User: The subject is the surface an antibody Fv covers on a response regulator transcription factor from Bacteroidota.

Target: MSPEVLFSNREMEVLSLIAKGYRTYEMAEKLFISGKTIETHRKNLIHKSQVKNTAELIAFAHERGLL

Starting antibody: VH: QVQLQESGPGLVKPSETLSLTCTVSGGSIDFIPYNLGWIRQPPGKGLEWIGSISSSGRTYYNPSLKSRVTISVDTSKNQFSLKMNSMTAADTAVYYCARGQFLVSLRSPRPSSIVFPYWGQGTLVTVSS VL: QSALTQPPSVSGAPGQRVAISCTGSSANIGAGNSVHWYQQLPRTAPKLLIYGKNNRPSGVPDRFSGSQSGTSASLVITGLQPEDEADYFCQSRDSGEDVEVFGTGTKVTVL

Here is the predicted structure of the unmutated complex.
């Protein structure tokens, strides 16, 4: 099994907005999707990255040049 | 779905500057992380990476071209551009813009390579005297 | 290294297996950097075929597979079909120059 993953376009959009400090409702407005869908993308990002929380997700992304 | 389209002159005189623009549709580059790249292909030959620009504003250039290449972004127009000085006949090629992403590695914290899932259709640039 | 080395052409009959080699150096493939593969149909843009050694994007048939070892990688096409007639390019990051490097390209001909 490859240890490498590709995030979806929506996951990358959510990651970028999290890194800019947007809250869930702001991201939902900007992306025209529900807050529940934002939370699903956040959970998928955390799961795919095998990190514990959003702060670790952002650190993970910076280390790998995603941000 | 993200789409890219190159635009610019098809003919450039030797020693002059090439200017190309890539227009992105199907998503705003304001709101998505990007690694926007230019790749060229001389007729009948392989692909050559020219350079890229990331959403952080950092640019990466092929060292063999770095002295004469500038890549820039205009987020208000959802566009990015290539400027290449001092064009010669050897620069005749199809020029592609592409949207890339660093591949995420779970085993190493160092940056991974860039993969390019989205390409423009390409534009032929001929350098002729 | 300005380009990864690929054979200029390979051919096979429908249903057969072809393999395309991609040879780099200790600075790129040999540094452990994953190899990506692109298919380019005539007069079209390249299309991502394989990424991260052996991952297929949605819509790419499982008869396409990749592998890599040492300073080399391979793309294998099993059950070769007429629509597979195209050019194939590998790509890897060169950690020494901090750049992306493409292969010289391989034309696959279906006999």
């Amino acid at each position: 099994m490859s240890p490498e993953v590709l995030f979806s376009n929506r996951e990358m959009e959510v990651l970028s907005l999290i890194a800019k400090g947007y809250r869930t409702y702001e991201m939902a407005e900007k992306l025209f999707i529900s807050g529940k869908t934002i939370e699903t993308h956040r959970k998928n990002l955390i799961h795919k990255s095998q990190v514990k929380n959003t702060a670790e997700l952002i650190a993970f992304a910076h280390e790998r040049g995603l941000l | 779905q993200v789409q890219l389209q190159e635009s610019g002159p098809g003919l450039v005189k030797p020693s002059e500057t090439l200017s190309l623009t890539c227009t992105v549709s199907g998503g705003s580059i304001d709101f998505i992380p990007y690694n926007l790249g230019w790749i060229r292909q001389p007729p009948g030959k392989g692909l050559e990476w020219i350079g890229s620009i990331s959403s952080s504003g950092r640019t990466y250039y092929n060292p063999s071209l770095k002295s004469r290449v500038t890549i820039s972004v205009d987020t208000s127009k959802n566009q990015f551009s290539l400027k290449m000085n001092s064009m010669t006949a050897a620069d005749t090629a199809v020029y592609y813009c592409a949207r890339g992403q660093f591949l995420v590695s779970l085993r190493s914290p160092r940056p991974s390579s860039i993969v390019f899932p989205y390409w423009g259709q390409g534009t032929l640039v001929t350098v002729s005297s | 290294q300005s380009a990864l080395t690929q054979p200029p052409s390979v051919s096979g009959a429908p249903g057969q297996r072809v393999a395309i080699s991609c040879t780099g150096s200790s600075a790129n493939i040999g540094a452990g950097n994953s190899v990506h593969w692109y298919q380019q149909l005539p007069r079209t843009a390249p299309k991502l075929l394989i990424y991260g050694k052996n991952n297929r994007p949605s819509g790419v048939p499982d008869r396409f597979s990749g592998s890599q070892s040492g300073t080399s990688a391979s793309l294998v096409i099993t059950g070769l079909q007429p629509e597979d007639e195209a050019d194939y390019f590998c790509q890897s990051r060169d950690s020494g120059e901090d750049v992306e490097v493409f292969g010289t390209g391989t034309k696959v001909t279906v006999l």

What is that surface like?

Reply: It combines the target's N-terminal loop, the following helix and the C-terminal end, mixing hydrophobic side chains with exposed backbone. Heavy-chain CDR-H3 covers much of it, with CDR-H1 against the helix and the light chain beside target Glu4. Numbering is sequential along each chain. All structures and outcomes here are computed, with no experimental check.

User: Taking that antibody as the reference, is predicted binding weaker or stronger with heavy-chain p.Phe31Val plus light-chain p.Gly52Leu and p.Asn55Ser?

Reply: Neither, so the reference stays. Heavy-chain Phe31 only grazes the target, as does the smaller valine. Both light-chain positions lie at the fringe, near target Glu4, so little seems at stake.

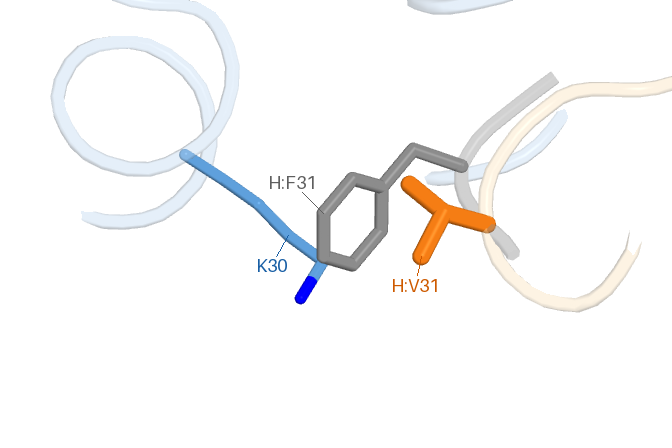
Heavy-chain p.Phe31Val near target Lys30, with the old side chain gray, the new orange and the target blue. Throughout, dashed lines are the polar contacts of just the one model drawn; a bond that most other predictions lack is treated as absent in the text.

User: Does modelled binding survive heavy-chain p.Pro109Glu and p.Pro111Tyr intact?

Reply: Yes, about level, and the reference stays. Old and new residues alike merely brush target Glu63 or Arg64, suggesting these CDR-H3 positions have some latitude.

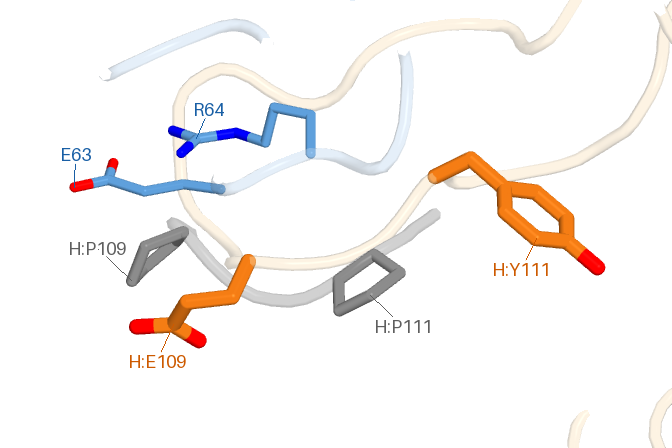
Heavy-chain p.Pro109Glu and p.Pro111Tyr beside target Glu63 and Arg64.

User: Could heavy-chain p.Pro33Val and p.Pro109Ser boost affinity?

Reply: No, predicted binding stays level, and neither is kept. The valine retains proline's contacts with target Met12 and Ser16 and adds Leu15 and Leu66, while the serine loses touch. The extra hydrophobic packing brings no evident gain.

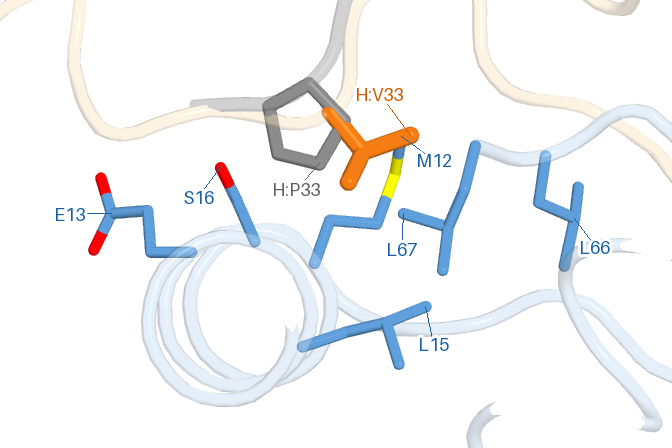
Heavy-chain p.Pro33Val among target Met12, Leu15, Ser16 and Leu66.

User: Does heavy-chain p.Phe31Val with p.Pro33Gly retain, exceed or fall short of the reference's computed binding?

Reply: It exceeds it and becomes the reference. Heavy-chain Val31 now nestles against target Met12 and Glu13. Gly33 trades proline's packing for a backbone hydrogen bond with target Leu66, and neighbouring Ile32 bonds to target Ser16. Glycine's flexibility plausibly lets CDR-H1 resettle, though neither replacement is isolated.

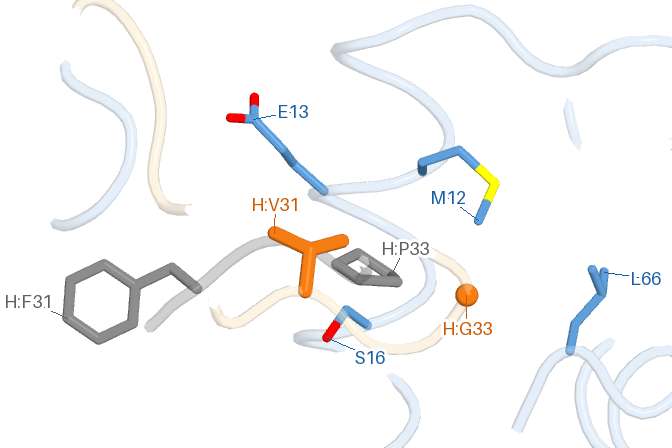
Heavy-chain p.Phe31Val and p.Pro33Gly near target Met12, Glu13, Ser16 and Leu66, with the old binder overlaid on the new pose.

User: Weaker or stronger with heavy-chain p.Arg107Lys and p.Pro109Leu?

Reply: Neither, in the prediction, so both are dropped. Lysine, also long and positive, rests on target Pro3 as arginine does. Leucine, like proline, only skims target Glu63 and Arg64.

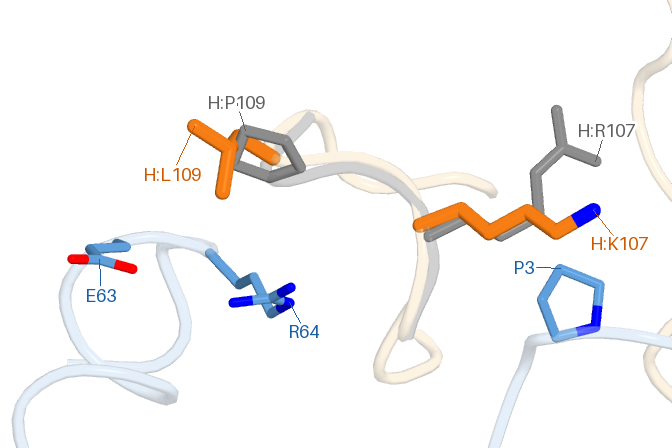
Heavy-chain p.Arg107Lys and p.Pro109Leu by target Pro3, Glu63 and Arg64.

User: Does binding survive heavy-chain p.Phe102Met and p.Pro117Glu?

Reply: Yes, and it is predicted to improve, making this mutant the reference. Methionine, like phenylalanine, sits loosely by target Gly65 and Leu66. Glutamate reaches target Leu6, which proline does not, presumably using its nonpolar stem. Either replacement could be responsible.

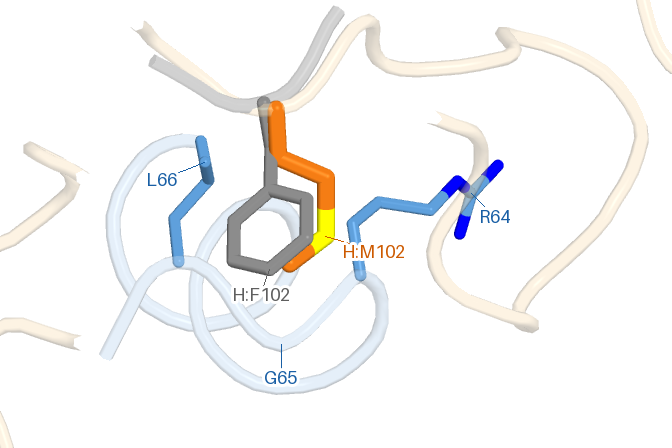
Heavy-chain p.Phe102Met beside target Arg64, Gly65 and Leu66.

User: Could heavy-chain p.Pro111Leu with light-chain p.Gly52Tyr raise affinity?

Reply: No, predicted binding drops sharply, and the reference stays. The leucine grazes target Glu4 instead of Arg64, and the tyrosine presses against Glu4. Meanwhile CDR-H1 loses contacts with target Met12 and Ser16, so the added bulk may shift the whole fit.

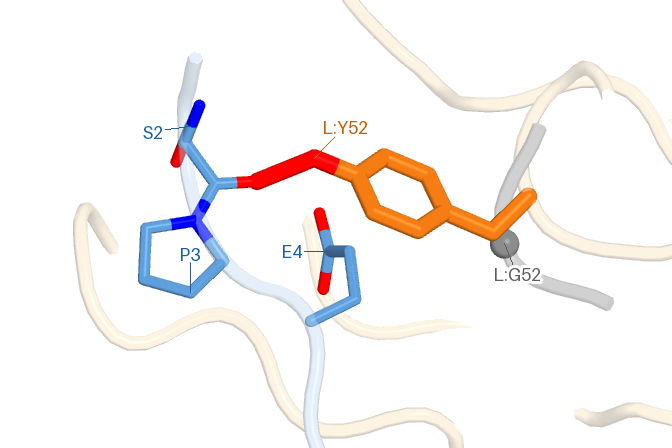
Light-chain p.Gly52Tyr next to target Ser2, Pro3 and Glu4.

User: How does the mutant with heavy-chain p.Asn35Arg, p.Leu106Met and p.Arg107Gly compare with the reference?

Reply: It exceeds its predicted binding and replaces it. Arginine's long side chain donates a hydrogen bond to the backbone of target Gly65, where asparagine makes no steady contact. Methionine keeps leucine's hydrophobic seat among target Pro3, Ser49, Gln50 and Phe60, while glycine gives up packing on target Ser2 and Pro3. The new bond is a plausible contributor.

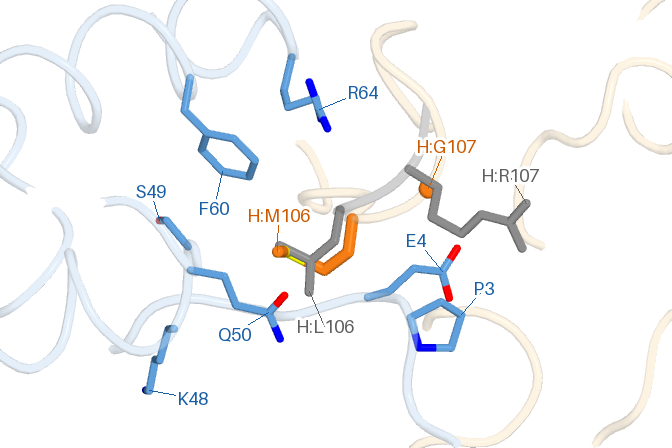
Heavy-chain p.Leu106Met and p.Arg107Gly near target Pro3, Ser49, Gln50 and Phe60.

User: Weaker or stronger with heavy-chain p.Asp30Asn, p.Tyr34Thr and p.Arg110Ser?

Reply: Much weaker, as modelled, so none is kept. Neutral asparagine loses aspartate's salt bridge and backbone bond to target Lys20. Short threonine loses tyrosine's packing on target Met12, and serine gives up a faint touch on target Arg64. The CDR-H1 losses look the likelier cause.

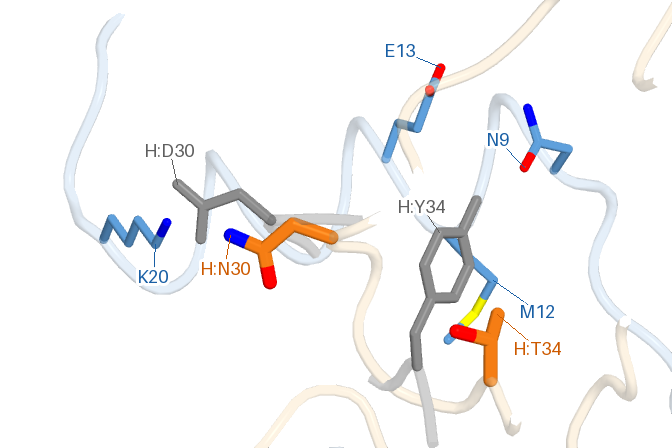
Heavy-chain p.Asp30Asn and p.Tyr34Thr near target Met12, Glu13 and Lys20.

User: Does binding come through heavy-chain p.Ile32Arg and p.Tyr60Ser intact?

Reply: Yes, and the prediction improves, giving a new reference. Arginine keeps isoleucine's backbone bond to target Ser16 and its packing on Lys20 and Leu67, while heavy-chain position 60 stays out of contact. Light-chain Lys53 gains a salt bridge with target Glu4, but the local contacts do not explain the improvement.

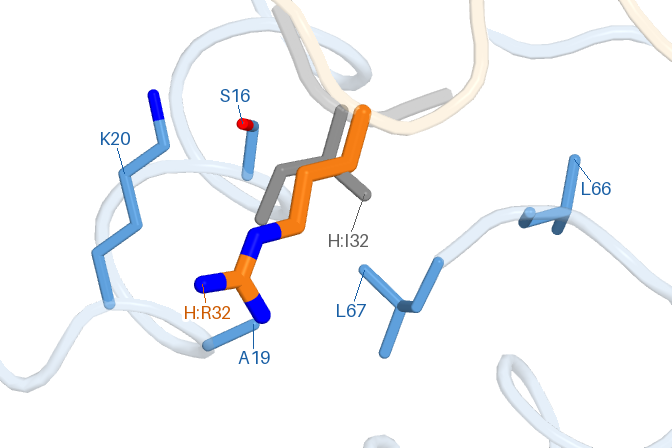
Heavy-chain p.Ile32Arg among target Ser16, Ala19, Lys20 and Leu67.

User: Could heavy-chain p.Pro109Asp and light-chain p.Asn55Ser strengthen binding?

Reply: No, they are predicted to reduce it, and both are dropped. Aspartate puts negative charge near target Glu63, although glutamate is tolerated there in an earlier mutant. Serine loses the hydrogen bond that light-chain Asn55 now makes to target Glu4, which may be why it could matter more than before.

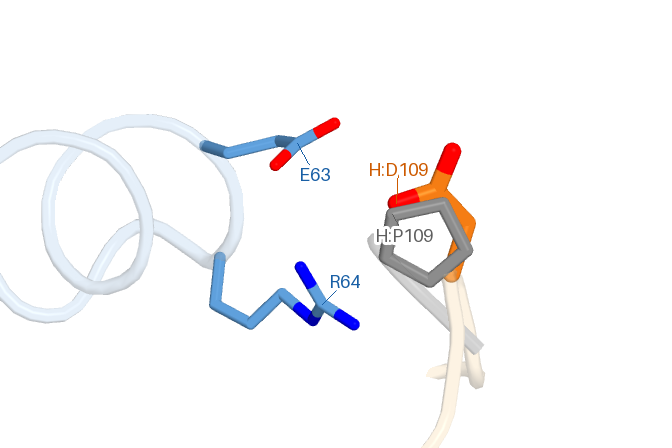
Heavy-chain p.Pro109Asp beside target Glu63 and Arg64.

User: Do heavy-chain p.Val31Ile, p.Arg32Ile and p.Tyr34Leu retain, exceed or fall short of the reference's binding?

Reply: They fall far short in the prediction, so the reference holds. The isoleucines largely preserve their predecessors' contacts, but leucine scarcely reaches target Met12, and heavy-chain Asp30 loses its backbone bond to target Lys20. Losing tyrosine's broad ring is one possible cause.

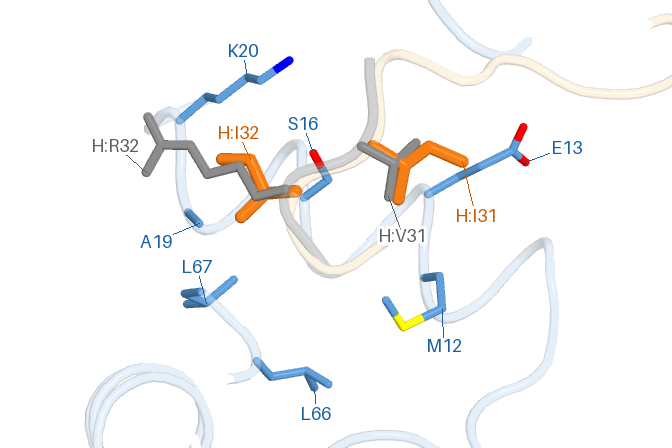
Heavy-chain p.Val31Ile and p.Arg32Ile against target Met12, Glu13, Ser16, Lys20 and Leu67.

User: Weaker or stronger with heavy-chain p.Arg35Gly?

Reply: Far weaker by prediction, so arginine stays. Glycine has no side chain to bond with target Gly65, and other CDR-H1 contacts with target Met12, Ser16 and Lys20 go too. This lone replacement suggests that the arginine steadies the whole loop.

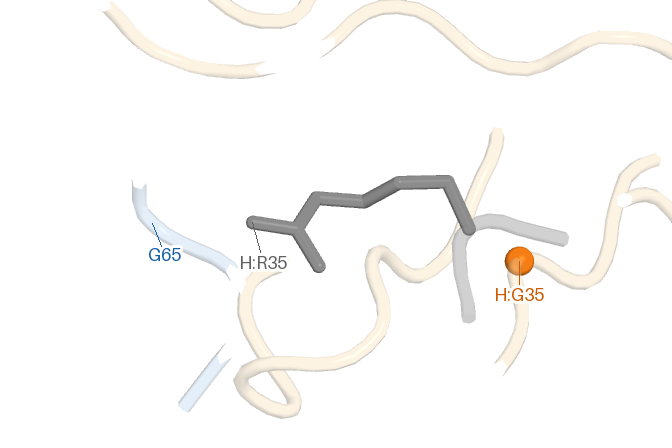
Heavy-chain p.Arg35Gly near target Gly65.

User: Does binding survive heavy-chain p.Met102His intact?

Reply: Yes, and computed binding improves, so this becomes the reference. Histidine settles against target Gly65, which methionine only brushes, and heavy-chain Met106 regains a backbone bond to target Arg64. A compact, polar ring may suit this exposed backbone better than methionine's nonpolar chain.

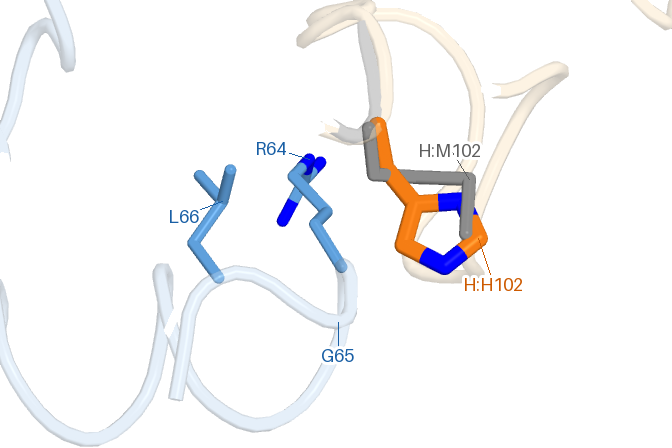
Heavy-chain p.Met102His beside target Arg64, Gly65 and Leu66.

User: Could heavy-chain p.Arg99Pro and light-chain p.Tyr51Asp boost affinity?

Reply: No, predicted affinity falls steeply, and neither is kept. Proline cannot supply arginine's hydrogen bond to target Asn9 and may distort the base of CDR-H3. Small, charged aspartate is a poor substitute for tyrosine against hydrophobic target Leu6. Either loss could matter.

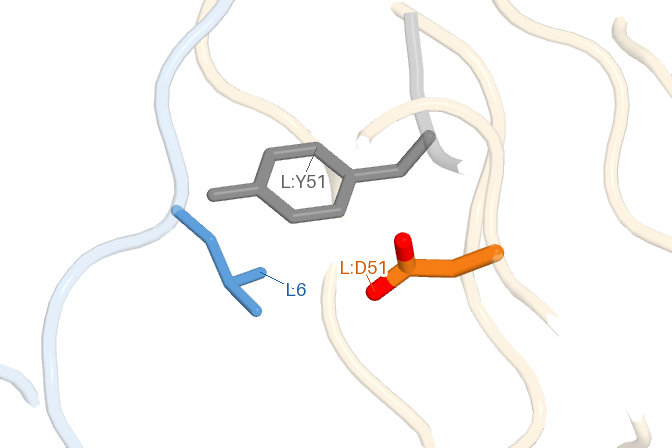
Light-chain p.Tyr51Asp next to target Leu6.

User: Where do heavy-chain p.Arg32Asn, p.Tyr34Met and p.Tyr118Phe leave binding relative to the reference?

Reply: Far short of it, as modelled, so all are dropped. Asparagine adds a hydrogen bond to target Ser16 but no longer packs against Ala19 and Lys20. Methionine only grazes target Met12, and phenylalanine, lacking tyrosine's hydroxyl, loses the bond to target Asn9. Their shares cannot be separated.

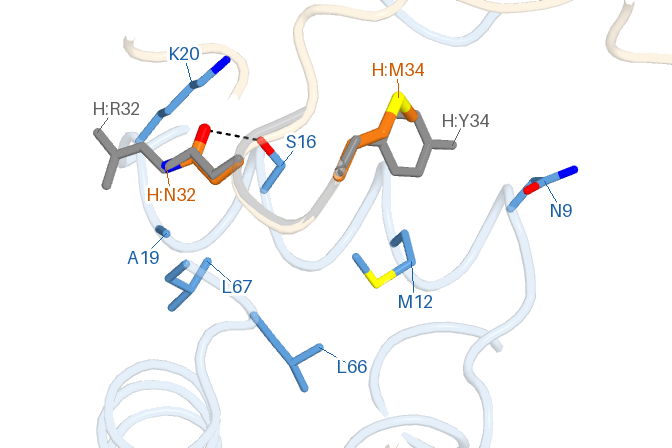
Heavy-chain p.Arg32Asn and p.Tyr34Met near target Met12, Ser16, Ala19 and Lys20.

User: Which design is best overall?

Reply: The reference carrying heavy-chain p.Met102His, which is predicted to bind far better than the start, with a confidently modelled interface. It also carries heavy-chain Val31, Arg32, Gly33, Arg35, Ser60, Met106, Gly107 and Glu117; the light chain is unchanged.

Final antibody: VH: QVQLQESGPGLVKPSETLSLTCTVSGGSIDVRGYRLGWIRQPPGKGLEWIGSISSSGRTSYNPSLKSRVTISVDTSKNQFSLKMNSMTAADTAVYYCARGQHLVSMGSPRPSSIVFEYWGQGTLVTVSS VL: QSALTQPPSVSGAPGQRVAISCTGSSANIGAGNSVHWYQQLPRTAPKLLIYGKNNRPSGVPDRFSGSQSGTSASLVITGLQPEDEADYFCQSRDSGEDVEVFGTGTKVTVL

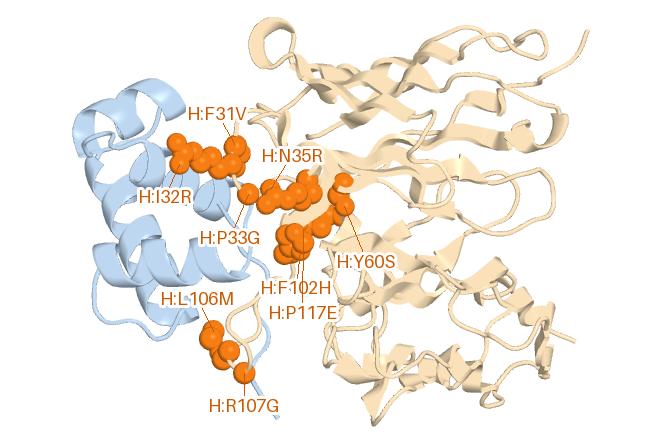
The final complex, with the target pale blue, the binder pale orange and side chains differing from the start as orange spheres.

User: What does this target want from a binder?

Reply: The predictions most directly favor heavy-chain Arg35, a long hydrogen-bond donor, and His102, a polar ring, both meeting target Gly65. Around them, they favor a CDR-H1 with acidic Asp30 for target Lys20, compact Val31 and aromatic Tyr34 for target Met12, long Arg32 beside target Leu67, and flexible Gly33 bonding to target Leu66.

In CDR-H3, hydrophobic Leu103, Val104 and Met106 cover the target's N-terminal loop and Phe60, while donors Arg99 and Tyr118 engage target Asn9. Light-chain Tyr51 covers target Leu6, and light-chain Ser34, Lys53 and Asn55 offer polar partners to target Glu4.

The clearest thing to avoid is removing the heavy-chain Arg35 side chain. Evidence from combined replacements also argues against losing heavy-chain Tyr34, giving up bonds to target Glu4, Asn9 or Lys20, or putting charge at light-chain position 51.